Biochemist: The site on this bacterial Rieske 2Fe-2S domain-containing protein mixes greasy side chains with glutamates, so a binder has to cover nonpolar surface while accommodating negative charge.

The target sequence is MAGPAQTRRRFLQTLTLSVAGLVGCWRYLTPTRATVPREVSLPATEVPQGGALVLPEHGLVVTRGRDGGLRALDLTCTHLGCRVTATENGFTCPCHGSRFAPDGAVLTGPATRALHELVCLEVGDRITVRLPEAT

The starting nanobody, numbered sequentially and not by an antibody scheme, is QVQLQESGGGLVQAGGSLRLSCAASGSIIRIVNAGWYRQAPGKQRELVAHSDEYGRIKYADSVKGRFTISRDNAKNTVYLQMNSLKPEDTAVYYCNAIIRLRGGFRVSYWGQGTQVTVSS

Computed backbone of the complex, before any changes:
């Protein structure tokens, strides 16, 4: 059998190779950074003054006031997190019937808080909205 | 509730033609903008053809001269005529439309996609 120093060296070599192999497999099998889009970009002309564009696939709405002011709202119901849908006069949650004004204010419970506002910027001819965290 | 449904995809030999349809159903005032997008495996979704509310049309360079977008506003349907198909046109094709609802909202809708496969 190898002496004490030889056995310790073989153990450390084996441990090092095992750890390197596990790290290598982990990095190969797990993407270090899956680039999930954190922003949505759209042409500014798609949201005219006094208008609103709903992007259901992203769960958001972009509104532009008559003064040109730009806002974005998260269409996640503040009651229990169902997706609200646009209606003639605002947004309605299909789960429990909460209703929200076009500016996101609560009109009818059970929700008690307004729709969450998202960061929204207009640069040149593009609007960029920062998406909420993926669920 | 508005839904977009694509149809007309399938398997076709290179050089062949397909016509995709995208029918919007539900309570709709009008289609404002419409477009066709495609996504091949491992690639990002890309614009293929777009028609804006003034009738201005844009095509991706890779399809210009071969594909034609059109729409029938009376039927709330958008079409993509695809001629001279190549294997590199193989993708899932998605319809996108911005639709005006009552109350002044415009809503962006996407279809579920239709597979187009072009064999060599």
């Amino acid at each position: 059998m190898a002496g004490p120093a030889q056995t310790r060296r073989r153990f450390l070599q084996t441990l090092t190779l095992s750890v390197a192999g596990l790290v290598g497999c982990w990095r190969y099998l797990t993407p270090t950074r899956a680039t999930v889009p954190r922003e949505v970009s759209l042409p500014a002309t798609e949201v005219p003054q006094g208008g609103a564009l709903v992007l259901p696939e992203h769960g958001l709405v972009v509104t532009r006031g008559r003064d040109g002011g730009l806002r974005a709202l998260d269409l996640t119901c503040t009651h229990l997190g169902c997706r609200v849908t646009a209606t003639e006069n605002g947004f309605t949650c299909p789960c429990h019937g909460s209703r929200f004004a076009p500016d996101g204010a609560v009109l009818t419970g059970p929700a008690t808080r307004a729709l969450h506002e998202l960061v929204c910027l207009e640069v040149g001819d593009r609007i960029t909205v920062r998406l909420p965290e993926a669920t | 509730q508005v839904q977009l449904q694509e149809s007309g995809g399938g398997l076709v030999q290179a050089g062949g033609s397909l016509r995709l349809s995208c029918a919007a159903s539900g309570s709709i005032i009008r289609i404002v903008n419409a477009g066709w997008y495609r996504q091949a495996p491992g690639k990002q979704r890309e614009l293929v053809a777009h028609s804006d509310e003034y009738g201005r049309i844009k095509y991706a360079d890779s399809v210009k001269g071969r594909f034609t977008i059109s729409r029938d506003n009376a039927k709330n349907t958008v079409y993509l005529q695809m001629n001279s198909l190549k294997p590199e046109d193989t993708a899932v094709y998605y319809c996108n439309a911005i639709i005006r609802l009552r109350g002044g909202f415009r809503v962006s809708y996407w279809g579920q996609g239709t597979q187009v496969t072009v064999s060599s």

How do they meet?

Structural biologist: Mainly through CDR3, where binder residues 106 and 108 make backbone hydrogen bonds to the target strand running from Ala52 to Leu55. All structures and outcomes here are model predictions, untested by experiment.

Biochemist: Take N33R, in CDR1. Does that variant bind worse than the starting design, our current lead?

Structural biologist: No, it is predicted to be about equivalent. Asn33 hydrogen-bonds to the target's Glu46, and arginine makes that a salt bridge. The cost of stripping water from the charges may cancel the gain, and the lead stands.

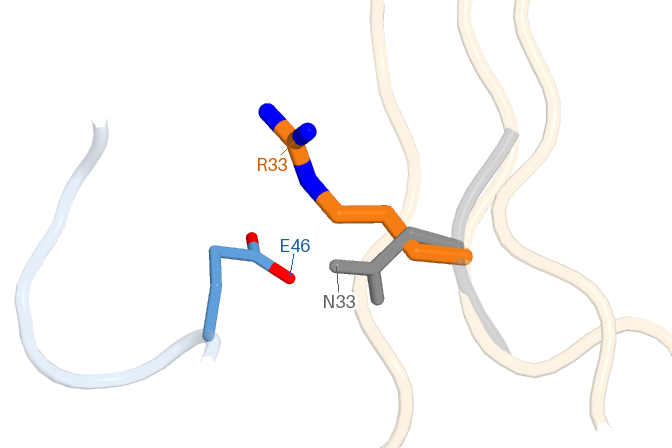
N33R near Glu46, with the old side chain gray, the new one orange and target residues blue. Throughout, dashed lines are the polar contacts of just the one model drawn; the text follows the consensus of the predictions, so the two can differ.

Biochemist: Is I98V, in CDR3, likely to strengthen binding?

Structural biologist: No, it is probably neutral. Ile98 rests against the target's Leu53, while the shorter valine only grazes Leu53 and Glu46. That contact seems to contribute little.

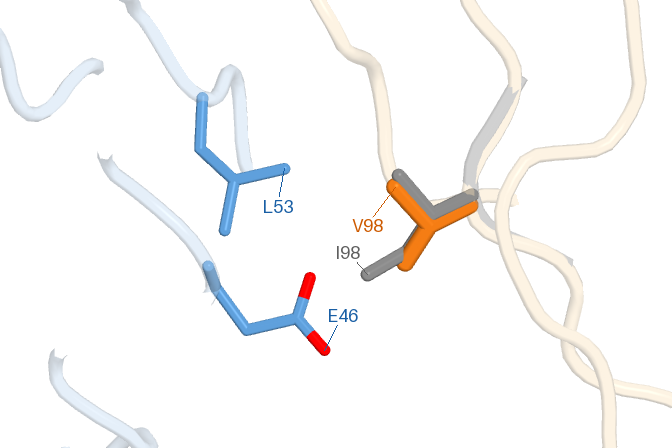
I98V beside the target's Glu46 and Leu53.

Biochemist: Is V107T, further along CDR3, worth pursuing?

Structural biologist: No, predicted binding is far worse. Val107 nestles against the target's Val54 and Pro56, and with threonine there is no reliable docked arrangement. The two side chains are nearly the same shape, so the likely trouble is a hydroxyl in a nonpolar spot.

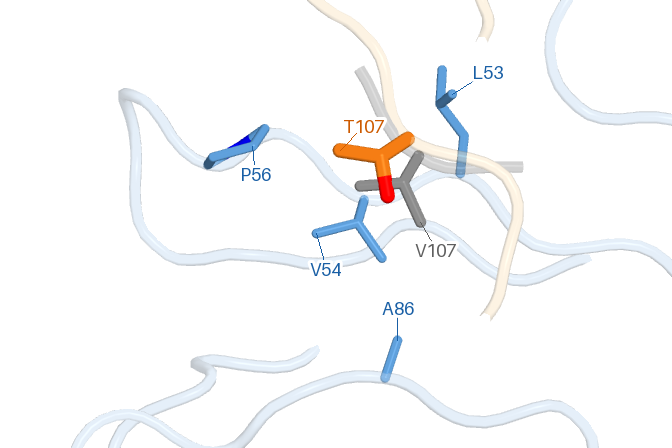
V107T with the target's Leu53, Val54, Pro56 and Ala86.

Biochemist: Does R106W, next door, bind worse than the current lead?

Structural biologist: Yes, it is predicted to be worse. Arg106 touches the target's Leu53 and pairs its backbone with Ala52 and Val54. Tryptophan keeps all that and also reaches Pro48 and Gly51, so the contacts don't explain the loss. Perhaps a positive charge suits this acidic site.

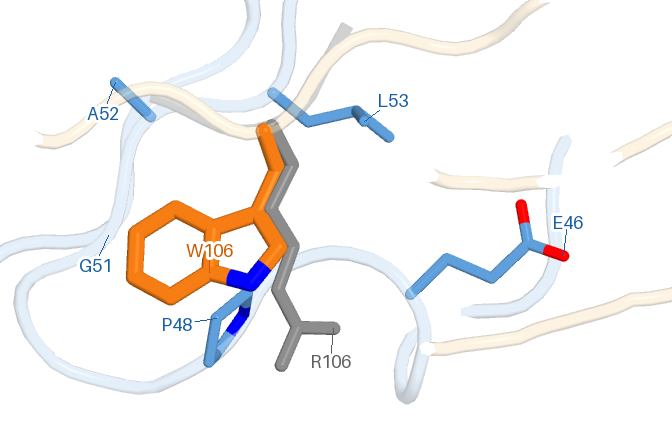
R106W near the target's Glu46, Pro48, Gly51, Ala52 and Leu53.

Biochemist: Is V107P likely to strengthen binding?

Structural biologist: No, it probably weakens it greatly. Valine's fit against the target's Val54 and Pro56 gives way to an uncertain placement of the binder. Proline restricts the backbone and plausibly distorts the strand pairing on either side.

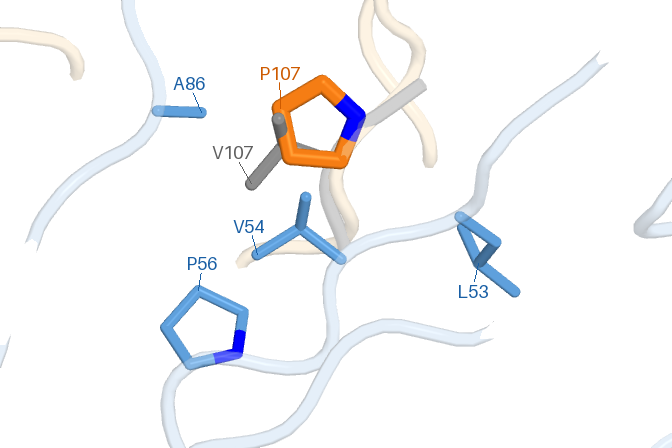
V107P overlaid on the current lead's pose, near the target's Val54 and Pro56.

Biochemist: Is the CDR3 substitution F105K worth pursuing?

Structural biologist: No, it is expected to bind far worse. Phe105 sits among the target's Ala52, Ala86, Gly90 and Phe91, and the lysine variant finds no convincing pose. Presumably this hydrophobic pocket cannot compensate for burying a charge.

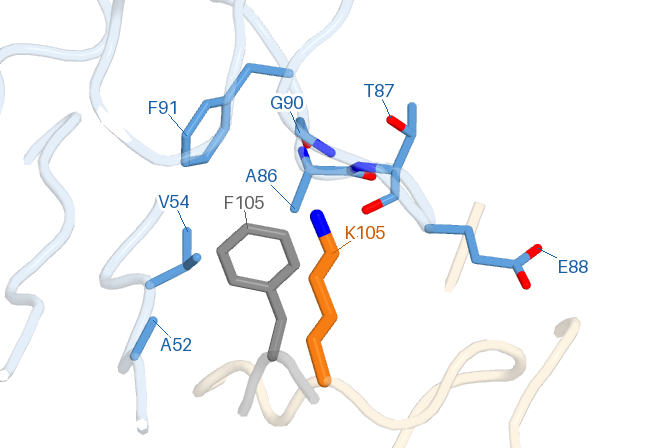
F105K overlaid on the current lead's pose, among the target's Ala52, Ala86, Gly90 and Phe91.

Biochemist: Is G104L, one position earlier, worse than the current lead?

Structural biologist: No, it is predicted to bind far better. Gly104 hardly reaches the target's Ala52. Leu104 lies against the target's Asn89 and Pro102, and its backbone hydrogen-bonds to that of Glu88. It probably both covers new surface and steadies a flexible loop. This variant becomes the current lead.

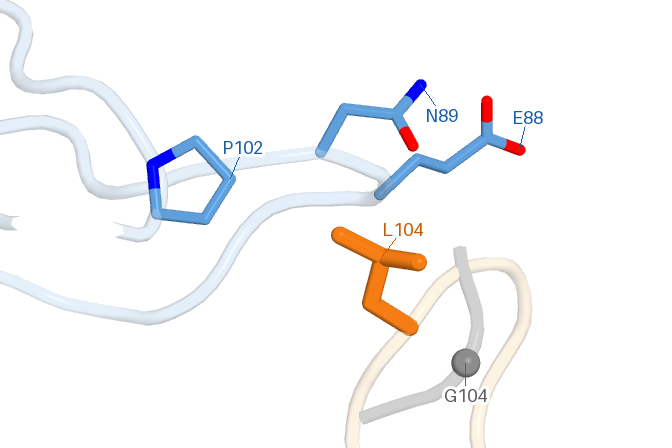
G104L with the target's Glu88, Asn89 and Pro102.

Biochemist: On that background, is S108H likely to strengthen binding?

Structural biologist: No, probably neutral. Histidine retains serine's backbone bond to the target's Val54 and adds contact with Leu55. There appears to be room here, but filling it is not enough, so serine stays.

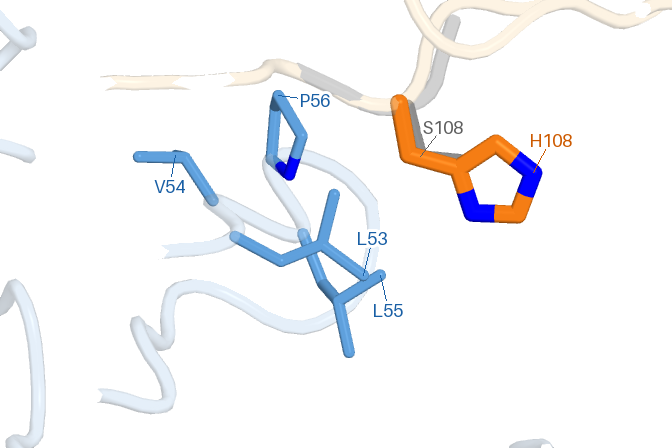
S108H along the target's Leu53, Val54, Leu55 and Pro56.

Biochemist: Is V32L, in CDR1, worth pursuing?

Structural biologist: No, its predicted binding is worse. Neither valine nor leucine makes lasting contact with the target, and the binder's Arg106 actually gains contact with the target's Leu53. The contacts offer no explanation, though the larger residue might disturb the nanobody's own packing.

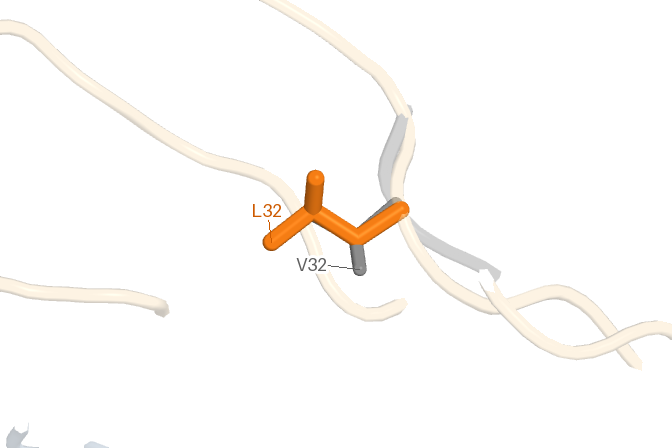
V32L, with no target residue close enough to be drawn.

Biochemist: Does I98K bind worse than the current lead?

Structural biologist: No, the prediction is about the same. In this lead, Ile98 touches the target's Glu46 and Leu53. Lysine does too, and forms a salt bridge with Glu46, but the binder's Leu104 loses its hold on the target's Glu88 and Pro102. Gain and loss may cancel, and isoleucine stays.

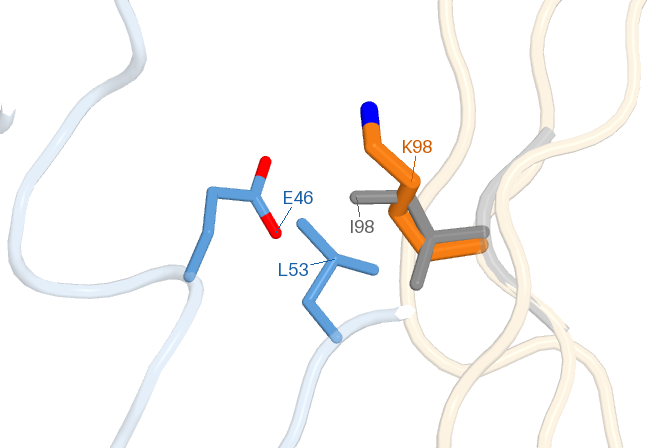
I98K beside the target's Glu46 and Leu53.

Biochemist: Is V107A likely to strengthen binding?

Structural biologist: No, it probably weakens it severely. Alanine still touches the target's Val54 and Pro56, but the binder shifts. Its Leu104 lets go of the target's Glu88 and Pro102, and its Phe105 loses Val54. Valine's bulk seems to position the whole loop.

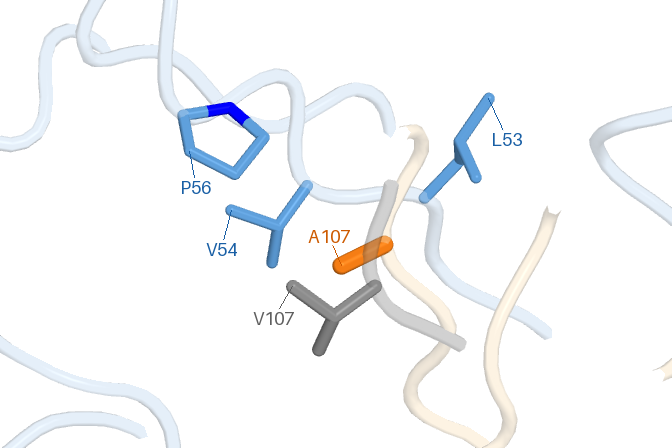
V107A with the target's Leu53, Val54 and Pro56.

Biochemist: Is G103S, also in CDR3, worth pursuing?

Structural biologist: No, it is computed to bind worse. Gly103 only brushes the target's Glu88. Serine makes fuller contact, but neighboring Leu104 loses its backbone bond to Glu88 and its contact with the target's Pro102. The loop may need a conformation that glycine adopts most easily.

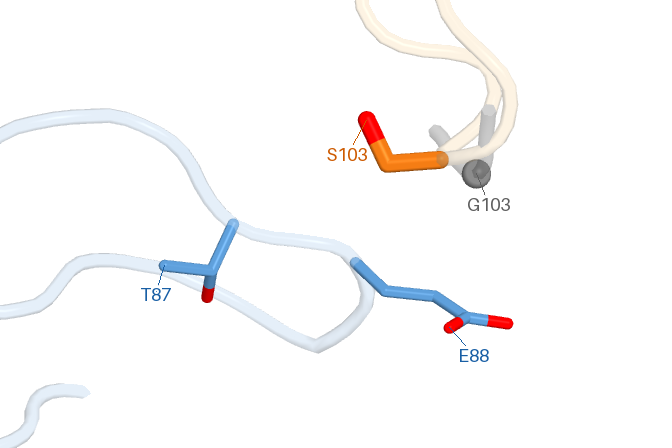
G103S near the target's Thr87 and Glu88.

Biochemist: Is V107L worse than the current lead?

Structural biologist: Yes, far worse in the prediction, with no dependable pose. Leucine is hydrophobic too, but longer and branched further out, so it probably cannot take valine's place against the target's Val54 and Pro56. Alongside threonine, proline and alanine, it suggests that both shape and nonpolar character matter.

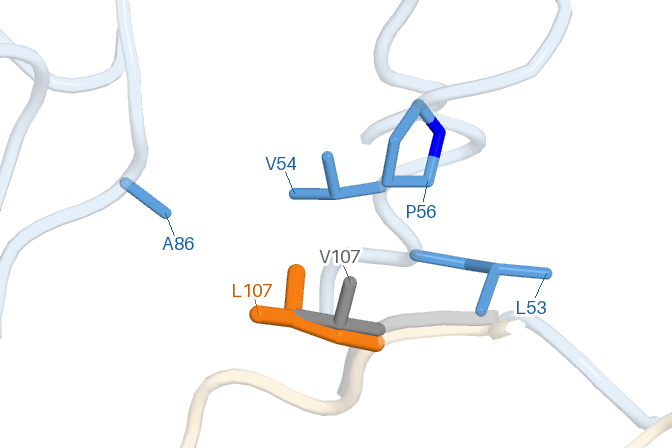
V107L overlaid on the current lead's pose, near the target's Val54 and Pro56.

Biochemist: Is F105Q likely to strengthen binding?

Structural biologist: No, it probably weakens it a great deal. In this lead, Phe105's pocket also includes the target's Val54 and Val61. Glutamine trades all that packing for a hydrogen bond to the target's Thr87 backbone, and the binder's Leu104 loses Glu88 and Pro102. Even uncharged, a polar group seems ill suited here.

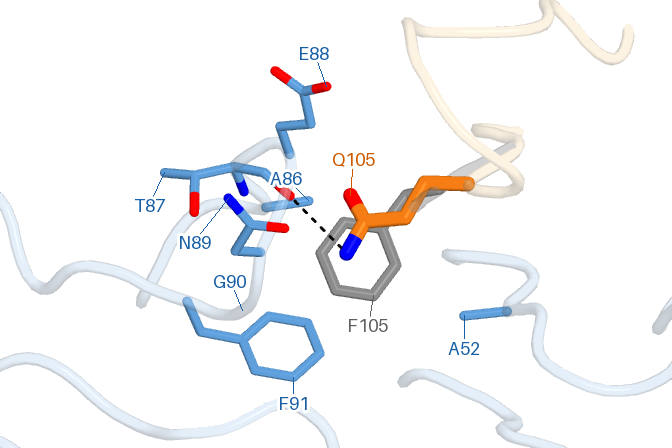
F105Q among the target's Ala52, Ala86, Thr87, Gly90 and Phe91.

Biochemist: Is F105M worth pursuing?

Structural biologist: No, predicted binding is worse, though less drastically than with glutamine. Methionine keeps the target's Ala52, Val54, Ala86 and Phe91 but misses Val61 and Gly90. The binder's Arg106 picks up Leu53, while its Leu104 again loses Glu88 and Pro102. A flexible nonpolar chain apparently replaces the ring only in part.

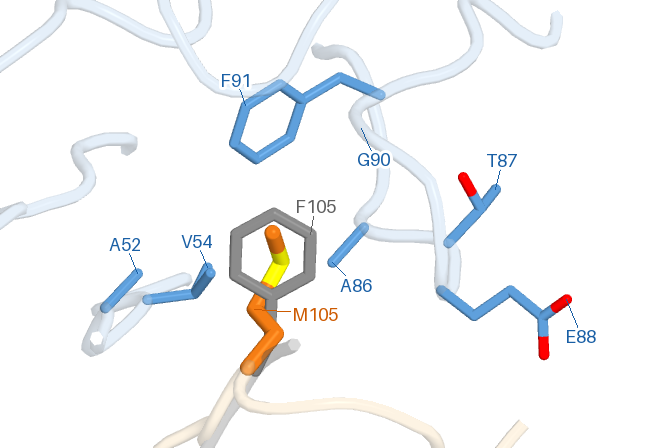
F105M among the target's Ala52, Val54, Ala86, Gly90 and Phe91.

Biochemist: Does R106Y bind worse than the current lead?

Structural biologist: Yes, it is predicted to be far worse. Tyrosine preserves the backbone bonds to the target's Ala52 and Val54 and the contact Arg106 now makes with Pro48, and it adds Leu53. As with tryptophan, the contacts don't account for the drop. Arginine's charge or flexibility may matter, although no salt bridge appears.

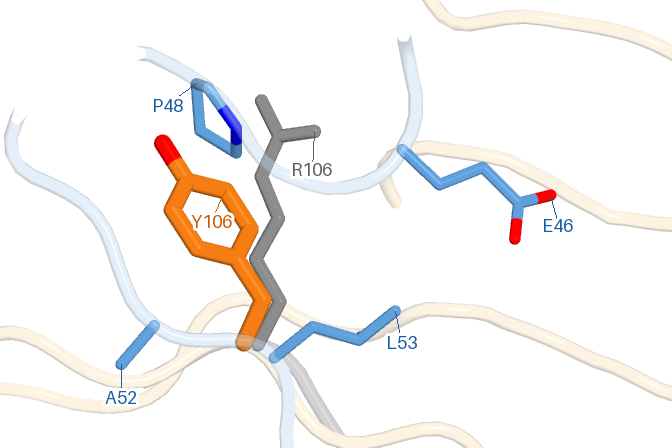
R106Y near the target's Glu46, Pro48, Ala52 and Leu53.

Biochemist: Is S108K likely to strengthen binding?

Structural biologist: Yes, likely. Lysine keeps serine's backbone bond to the target's Val54, lies along Leu55 and forms a salt bridge with Glu46, although the binder's framework residue Trp110 no longer rests against the target's Glu57. Histidine also reached Leu55 without benefit, so the charge pairing is the likelier cause. This variant is now the current lead.

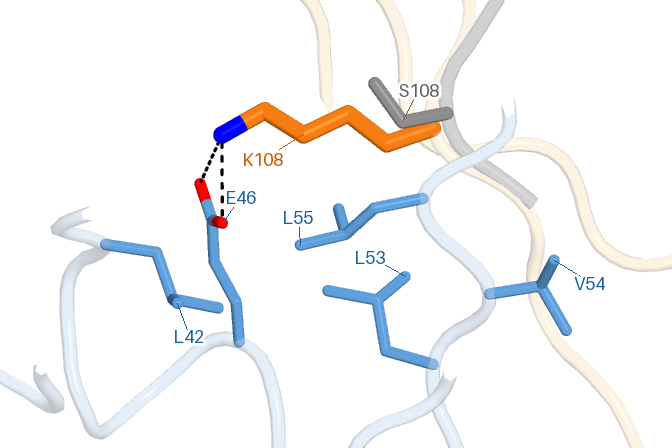
S108K with the target's Glu46, Leu53, Val54 and Leu55.

Biochemist: Is G103V worth pursuing on top of that?

Structural biologist: No, it is expected to bind worse. Where glycine skims the target's Glu88, valine meets Ala86 and Thr87, and the binder's Lys108 gains Leu53. However, Leu104 loses its Glu88 backbone bond and its Asn89 contact, and Phe105 loses the target's Gly90. As with serine, a side chain here seems to unsettle its neighbors.

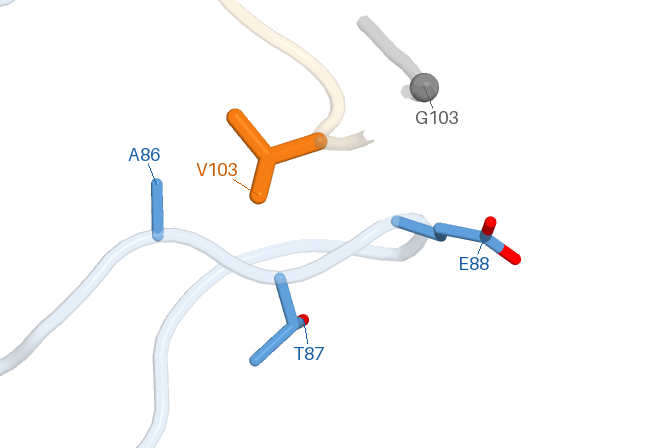
G103V near the target's Ala86, Thr87 and Glu88.

Biochemist: Which design comes out best overall?

Structural biologist: The one carrying G104L and S108K. It has a confidently modelled interface and is predicted to bind far better than the start.

Its sequence is QVQLQESGGGLVQAGGSLRLSCAASGSIIRIVNAGWYRQAPGKQRELVAHSDEYGRIKYADSVKGRFTISRDNAKNTVYLQMNSLKPEDTAVYYCNAIIRLRGLFRVKYWGQGTQVTVSS

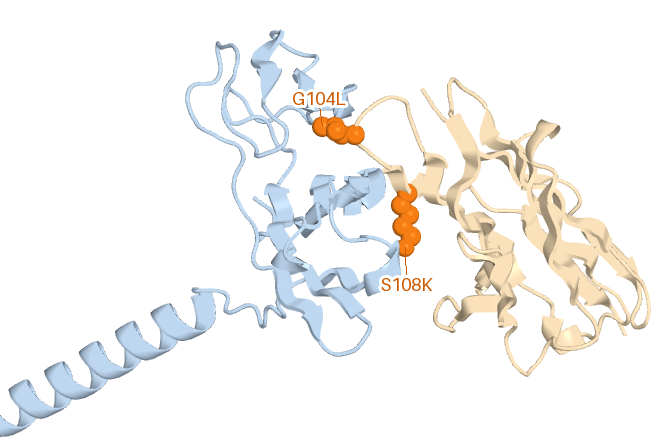
The final complex, with the target pale blue, the binder pale orange and the side chains changed by G104L and S108K as orange spheres.

Biochemist: So what does this target want from a binder?

Structural biologist: The predictions favor a CDR3 that pairs its backbone with the target's Ala52 and Val54 and fits the nonpolar surface closely. That means an aromatic ring at binder position 105, in the pocket around the target's Phe91, and valine at 107, against Val54 and Pro56. Leucine at 104 extends the interface to the target's Asn89 and Pro102, with glycine preferred just before it.

The favored polar contacts are Lys108 with the target's Glu46, and the unchanged Arg102 and Trp110 with its Glu88 and Glu57. Placement matters, since salt bridges to Glu46 from binder positions 33 and 98 bring no predicted gain. Arginine is preferred at 106.

The models argue against polar residues at 105 or 107, a smaller or larger residue or proline at 107, aromatics at 106, side chains at 103 and leucine at 32. Extra contact alone is a poor guide, especially when it costs Leu104 its hold on the target's loops.